Client: A proline at the start of a helix sits in the middle of my site on phosphoribosylformylglycinamidine synthase subunit PurS, from a candidate division WOR-3 bacterium. How does my 93-residue minibinder meet it?

The target is: MPDFRVSVIVRMREDLPEPQGMALEKVLKRLGYDKIREIRVGKVIEFNASGESKEEVKKVVENLAKSIFSNPVIEDFEIRIEEQ

The starting design is: DEEKEDLLEIYRVIKKLIRLLLEEVSDSDGSEELREIEEKLEELMEAVKKNIKKVEEGEIDDNDFDKIFELYNKINQIASELQIEIVELEASQ

In silico complex, binder last:
């Protein structure tokens, strides 16, 4: 059965500010890196998954991403899948 | 000053995020687990309001960014916990 490497990238929703990025931007500005703007910090959940096809694995991972891997009130996600 | 306003801006965002999560909890059917999460969020809200008040009064110290990171880490943990509990509750119906 084919094996896939999955990355679920979870970010604060674009319409919400992201506090860690805001704090980092303020620190960088004080250090003289004022041309770096709009820093946003997120998380990546990485794992292996087996399935008959990429499409099958994607559907399962999408359901998990919206239900368990992220909180849809404050977060969005992006899925990247590579066959191994 | 600029540092004061920077801290207030960030604390106010943290306050907004806690409010959004409190709204999510209140829209869900009550369970003991969800009630415990609501209490955690209310405690965080009170901590944030206290920190905002201190900064507004000029009490700014070296560890304000540490406080922000700690509060934000707790918010992320609670947001994940809340989502899991909602999914588990829905699965039990």
């Amino acid at each position: 059965m084919p094996d896939f490497r999955v990355s679920v990238i979870v970010r604060m929703r674009e319409d919400l500010p992201e506090p860690q990025g805001m704090a980092l931007e303020k620190v960088l500005k004080r250090l003289g890196y004022d041309k770096i703007r709009e820093i946003r910090v997120g998380k990546v959940i990485e794992f292996n998954a087996s399935g008959e096809s990429k499409e099958e694995v994607k559907k399962v991972v999408e359901n998990l991403a919206k239900s368990i891997f992220s909180n849809p009130v404050i977060e969005d996600f992006e899925i990247r899948i590579e066959e191994q | 000053d600029e540092e004061k306003e920077d801290l207030l801006e960030i604390y106010r965002v943290i306050k907004k995020l806690i409010r959004l999560l409190l709204e999510e909890v209140s829209d869900s059917d009550g369970s003991e687990e969800l009630r415990e999460i609501e209490e955690k969020l209310e405690e965080l809200m009170e901590a944030v309001k206290k920190n905002i008040k201190k900064v507004e009064e000029g009490e700014i110290d070296d560890n304000d960014f540490d406080k922000i990171f700690e509060l934000y880490n707790k918010i992320n943990q609670i947001a994940s916990e809340l989502q899991i509990e909602i999914v588990e509750l829905e699965a039990s119906q």

Consultant: That proline is the target's P19, surrounded by I10, V13, I14 and L17 from binder helix 1 and Y72 from helix 3. To one side, the binder's D6 and E9 form salt bridges with target K26. To the other, its E24, A79, Q83 and V87 meet the target stretch from S67 to V73. All structures and outcomes here are computed, not measured.

Client: What does the mutation E24Y do in helix 1?

Consultant: Its predicted effect is negative. The glutamate hydrogen-bonds to target N71 and rests against V73. Tyrosine keeps the V73 contact, and binder L21 now reaches that valine too, but the hydrogen bond disappears. The added nonpolar contact apparently cannot replace it, so the starting sequence remains the working design.

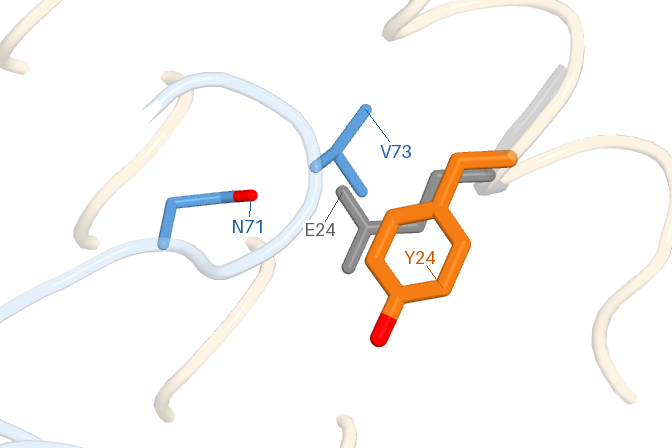
E24Y is shown with the old side chain in gray, the new one in orange, and target N71 and V73 in blue. The close-ups each come from a single predicted structure, whose polar contacts are dashed; the text counts only contacts that most of the models share.

Client: What about L17V, in the same helix?

Consultant: The predicted effect is neutral, and leucine stays. It lies against target M12 and P19, whereas the shorter valine meets I74. Binder F65 and F69 gain contacts, while E9 loses its salt bridge and Y72 its hydrogen bond to target E18. These gains and losses may roughly cancel.

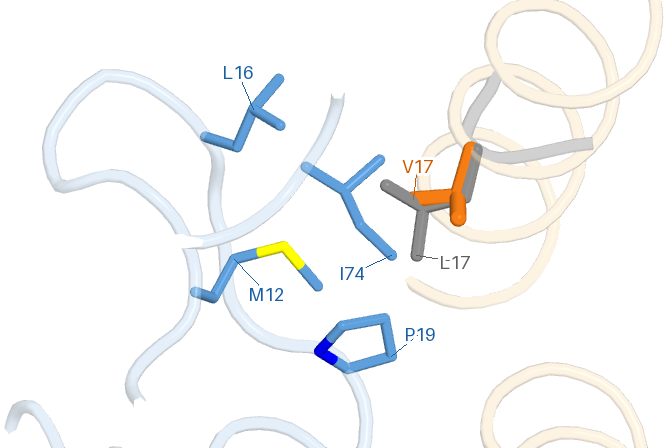
L17V is shown with target M12, L16, P19 and I74.

Client: And V13Y, a turn earlier?

Consultant: This candidate has a strongly negative predicted effect. Valine nestles among target P17, P19 and M22, and with tyrosine the binder cannot be placed reliably. There are no new contacts to interpret, but the ring is plausibly too large for that space.

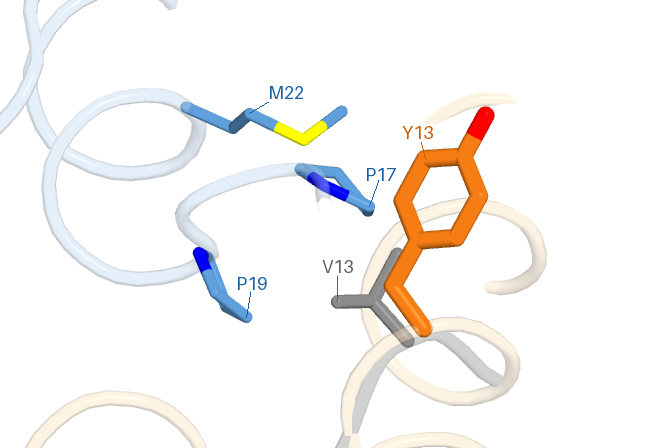
V13Y appears beside target P17, P19 and M22.

Client: How does V13W compare?

Consultant: The prediction is again strongly negative against the working design, and the binding arrangement is uncertain. Tryptophan is hydrophobic like valine but much bulkier, so both aromatic results suggest a size limit beside the target's prolines. V13 is kept.

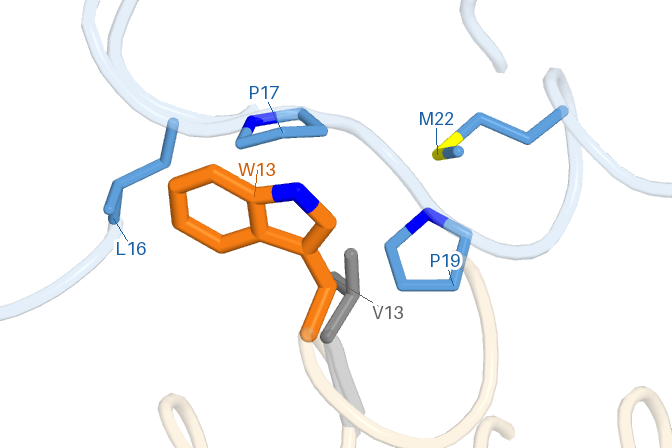
V13W appears among target L16, P17, P19 and M22.

Client: Suppose I10F in helix 1 comes with Y72R in helix 3.

Consultant: Together they have a negative predicted effect and are dropped. Phenylalanine keeps isoleucine's contacts with target M22 and A23 but trades P19 for K26. Arginine still meets target M12, P19 and Q20, yet loses tyrosine's hydrogen bond to E18 despite its complementary charge. Binder E9 also loses its salt bridge, and new hydrogen bonds to target Q20 seem not to compensate. Neither mutation can be blamed alone.

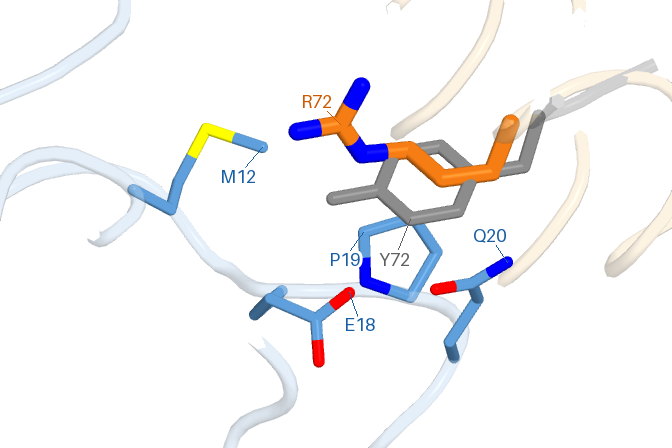
Y72R is drawn with target M12, E18, P19 and Q20.

Client: What happens with I75M in helix 3?

Consultant: The predicted effect is positive, and M75 enters the working design. Isoleucine has no consistent contact with the target, while methionine just grazes its I74. A longer, flexible side chain may suit the edge of this hydrophobic patch, though so faint a contact hardly explains the gain.

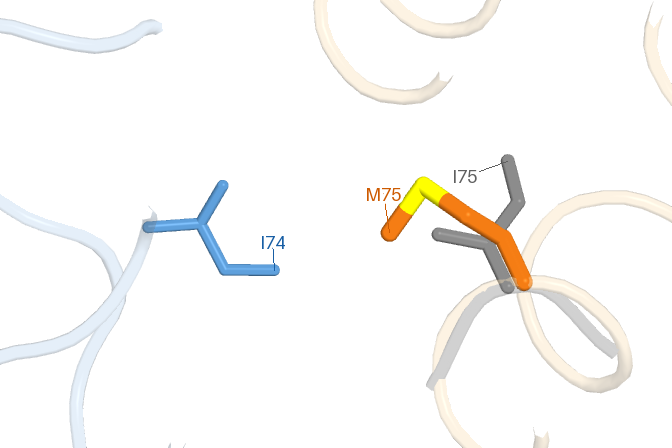
I75M is shown near target I74.

Client: How does Y72W fare in that helix?

Consultant: It comes out negative in the prediction, so tyrosine stays. Tryptophan meets the same target residues, M12, E18, P19 and Q20, and also hydrogen-bonds to E18. The contacts do not account for the difference, although the larger ring may fit less comfortably.

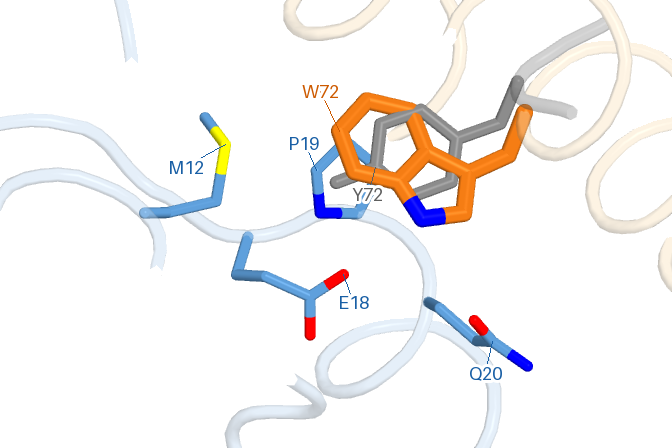
Y72W is seen against target M12, E18, P19 and Q20.

Client: What of L21F with E24H, both in helix 1?

Consultant: The pair's predicted effect is negative, and neither is kept. Leucine only brushes target N71 and I74, while phenylalanine presses on both and on V73. Histidine keeps the V73 contact but lacks glutamate's hydrogen bond to N71, and binder L17, Y72 and Q83 each lose some contact. The missing bond echoes E24Y, though the phenylalanine could also be responsible.

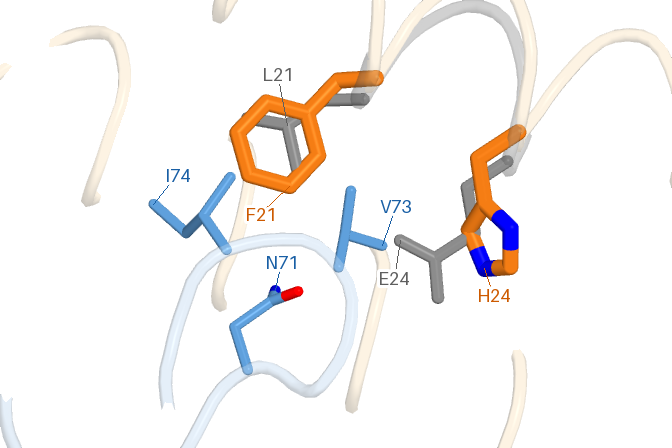
L21F and E24H are shown with target N71, V73 and I74.

Client: What does the prediction say about L17R?

Consultant: The effect is strongly negative, so leucine remains. In the working design it sits among target M12, L16 and P19, all nonpolar. With arginine, no dependable model of the complex emerges, probably because burying a charge in that patch is costly.

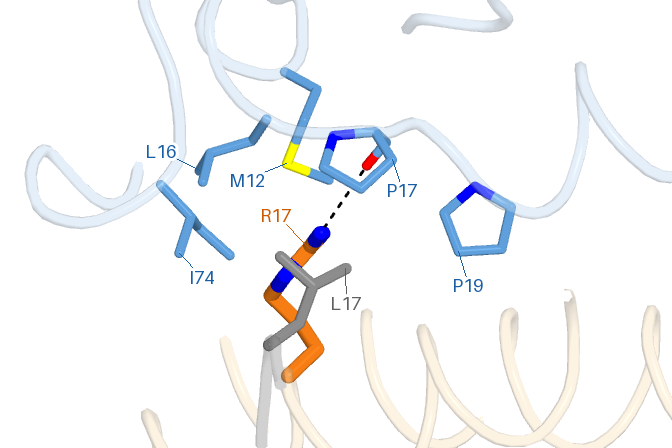
L17R is drawn among target M12, L16, P17, P19 and I74.

Client: And V87T, toward the end of helix 3?

Consultant: Here the predicted effect is positive, and T87 joins M75 in the working design. Valine simply leans on target S67. Threonine keeps that contact, hydrogen-bonds to the S67 backbone and reaches target I68, which binder I84 now meets too. Its hydroxyl likely helps by satisfying a backbone polar group with almost no change in side-chain shape.

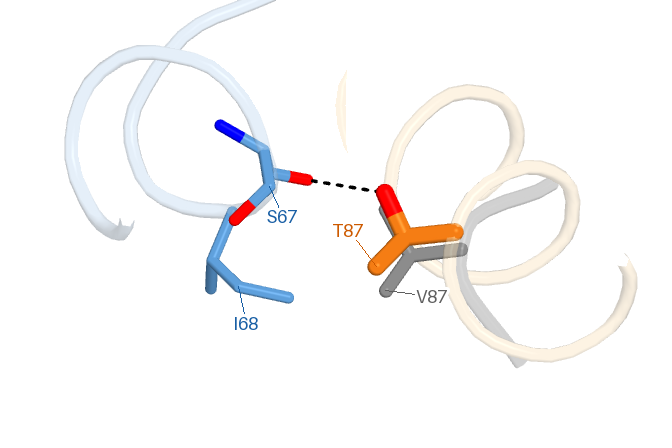
V87T appears beside target S67 and I68.

Client: What about A79Q, midway along that helix?

Consultant: A large negative effect is predicted, so alanine stays. It sits close to target N71 and shares a backbone-mediated hydrogen bond with it. Glutamine loses both interactions, instead touching target I74 and bonding to E75. Despite gains in helix 1, binder Q83 parts from target P72, and binder I84 from target I68. I infer that a small residue lets helix 3 seat closely.

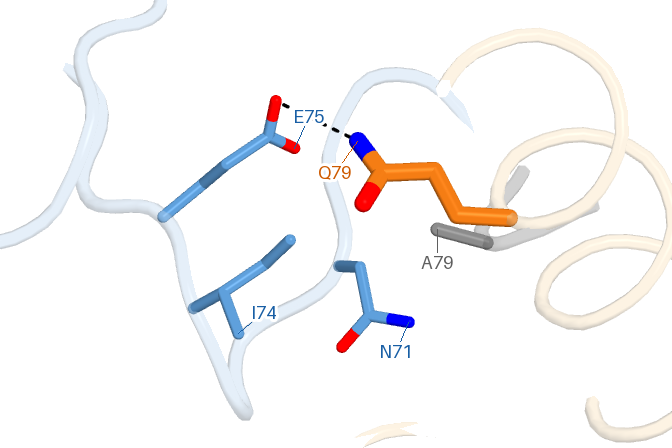
A79Q is shown with target N71, I74 and E75.

Client: How does a candidate combining E24Y and Y72Q do?

Consultant: Its predicted effect is negative, and it is set aside. Y24 again lacks the hydrogen bond to target N71. Q72 keeps a bond to target E18 and adds one to the Q20 backbone, but gives up tyrosine's contact with M12. Since E24Y is unfavorable alone in the starting design, the glutamine's own effect is unclear.

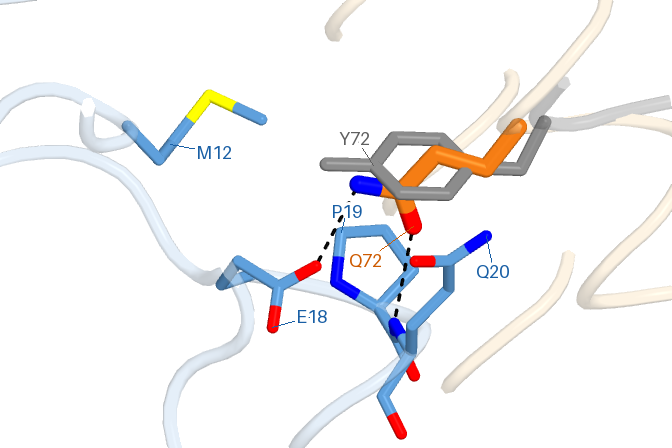
Y72Q is pictured with target M12, E18, P19 and Q20.

Client: What does V55T do in helix 2?

Consultant: It is neutral in the prediction and is not adopted. Neither valine nor threonine makes lasting contact with the target, which fits an interface built from helices 1 and 3.

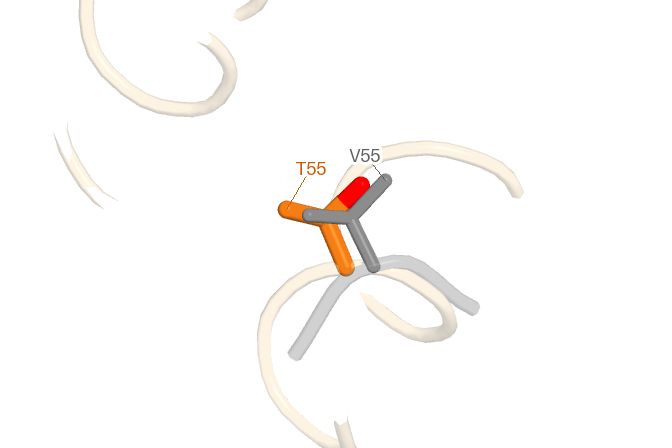
V55T is shown with no target residue near enough to draw.

Client: And Q83K in helix 3?

Consultant: The predicted effect is about nil, so glutamine remains. Lysine still lies along target S67, N71 and P72 but loses glutamine's hydrogen bonds to the backbone of K66 and S67, and binder A79 loses some contact with N71. Meanwhile, binder E2 gains a salt bridge to target K29, and binder L20 meets target I74. Either those gains compensate or the bonds contribute little.

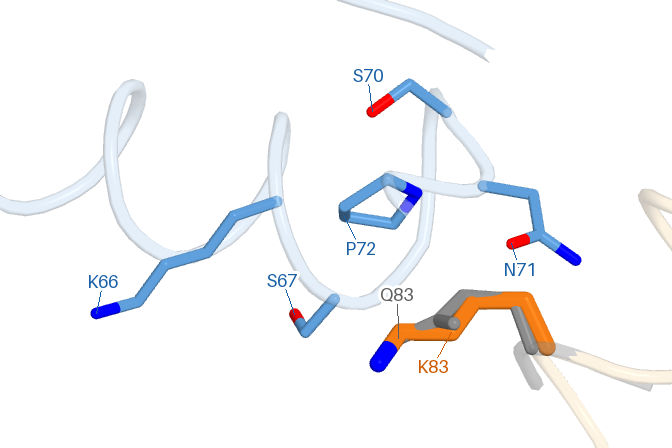
Q83K is drawn with target K66, S67, S70, N71 and P72.

Client: What if E9D in helix 1 is paired with F69L in helix 3?

Consultant: This candidate's predicted effect is neutral, and it is not carried forward. The shorter aspartate loses the salt bridge to target K26 and only skims M22. Leucine keeps phenylalanine's contact with target Q20 but not A23, and binder F65 and Q83 shed some contact too. This side of the interface seems to tolerate trimming.

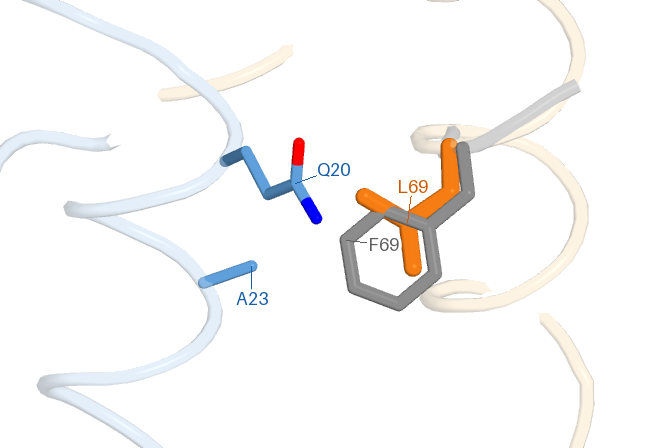
F69L appears next to target Q20 and A23.

Client: How about E24Q in helix 1 with N73G in helix 3?

Consultant: The prediction shows a positive effect, and both enter the working design. Glutamine preserves glutamate's hydrogen bond to target N71 and its contact with V73, without the charge. Binder position 73 has no stable target contact before or after. Binder L20 gains contact with target I74, while Q83 eases away from target S67. A neutral amide may be easier to bury beside valine, but the mutations' contributions cannot be separated.

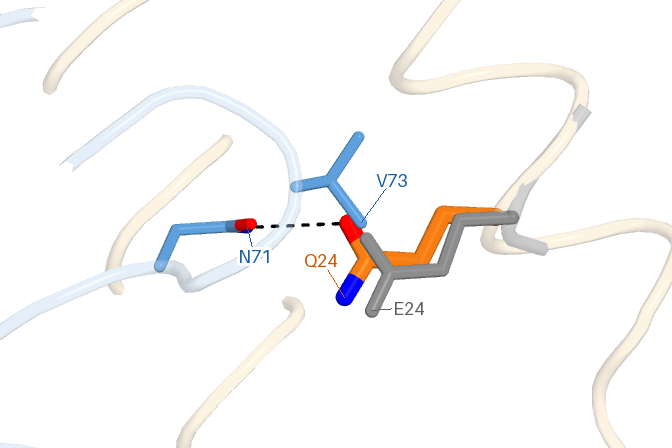
E24Q is shown with target N71 and V73.

Client: What comes of L17F in helix 1?

Consultant: A negative predicted effect, so leucine is retained. Phenylalanine touches the same target M12, L16 and P19, but binder L20 loses target L16 and I74, and binder L21 also loses I74. The ring may prop its neighbors away from the surface.

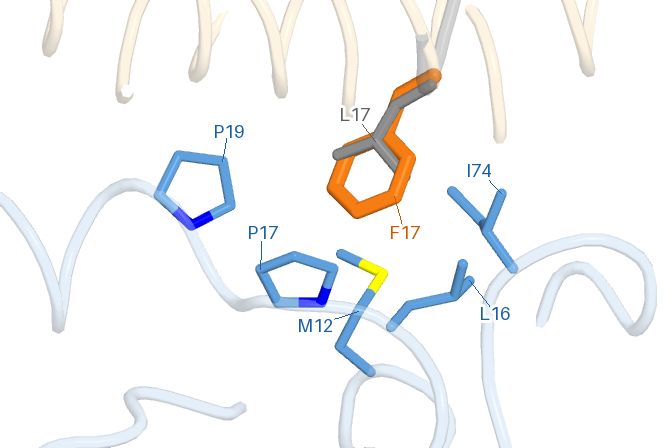
L17F is seen among target M12, L16, P17, P19 and I74.

Client: And L82A in helix 3?

Consultant: The predicted effect is neutral, leaving the working design unchanged. Leucine makes only glancing contact with target N71 and alanine has none that persists, so there is apparently little to lose.

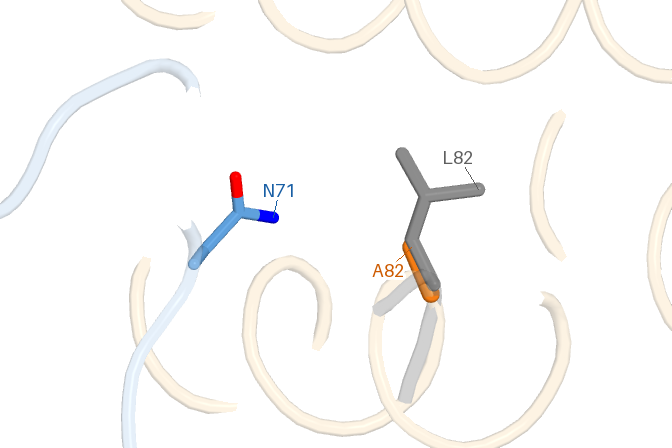
L82A is drawn near target N71.

Client: Which design is best overall?

Consultant: The one carrying E24Q, N73G, I75M and V87T. It is predicted to be far better than the start, and its interface is modelled with confidence.

Its sequence is: DEEKEDLLEIYRVIKKLIRLLLEQVSDSDGSEELREIEEKLEELMEAVKKNIKKVEEGEIDDNDFDKIFELYGKMNQIASELQIEITELEASQ

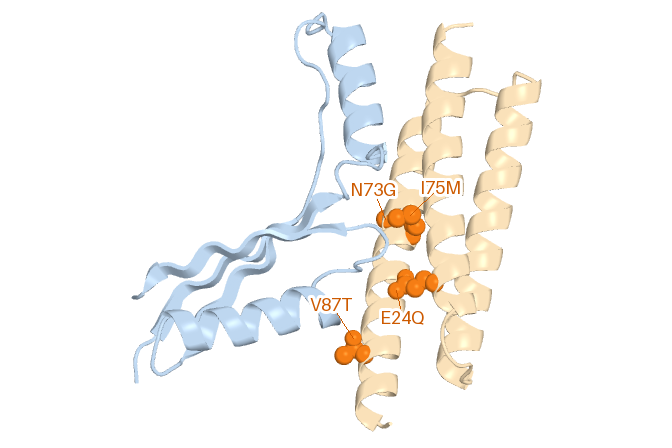
The final complex shows the target in pale blue and the binder in pale orange, with side chains that differ from the start as orange spheres.

Client: So what does this target want from a binder?

Consultant: The predictions favor modest aliphatic side chains around target P19, supplied here by binder I10, V13, I14 and L17. Position 13 does best with valine, and position 17 accepts leucine or valine. Binder Y72 combines ring contact with a hydrogen bond to target E18, and no candidate replacing it does as well.

Along target S67 to I74, they favor well-placed polar groups and a close fit. That means glutamine or glutamate at binder position 24 to bond with target N71, a small alanine at 79, and threonine at 87 to reach the target backbone. Methionine at 75 helps for less clear reasons, and glycine at 73 is supported only alongside Q24. Binder positions 9, 55, 69, 82 and 83 appear more forgiving.

The predictions argue against large aromatics at 13, arginine or phenylalanine at 17, glutamine at 79, and rings at 24 that give up the bond to target N71.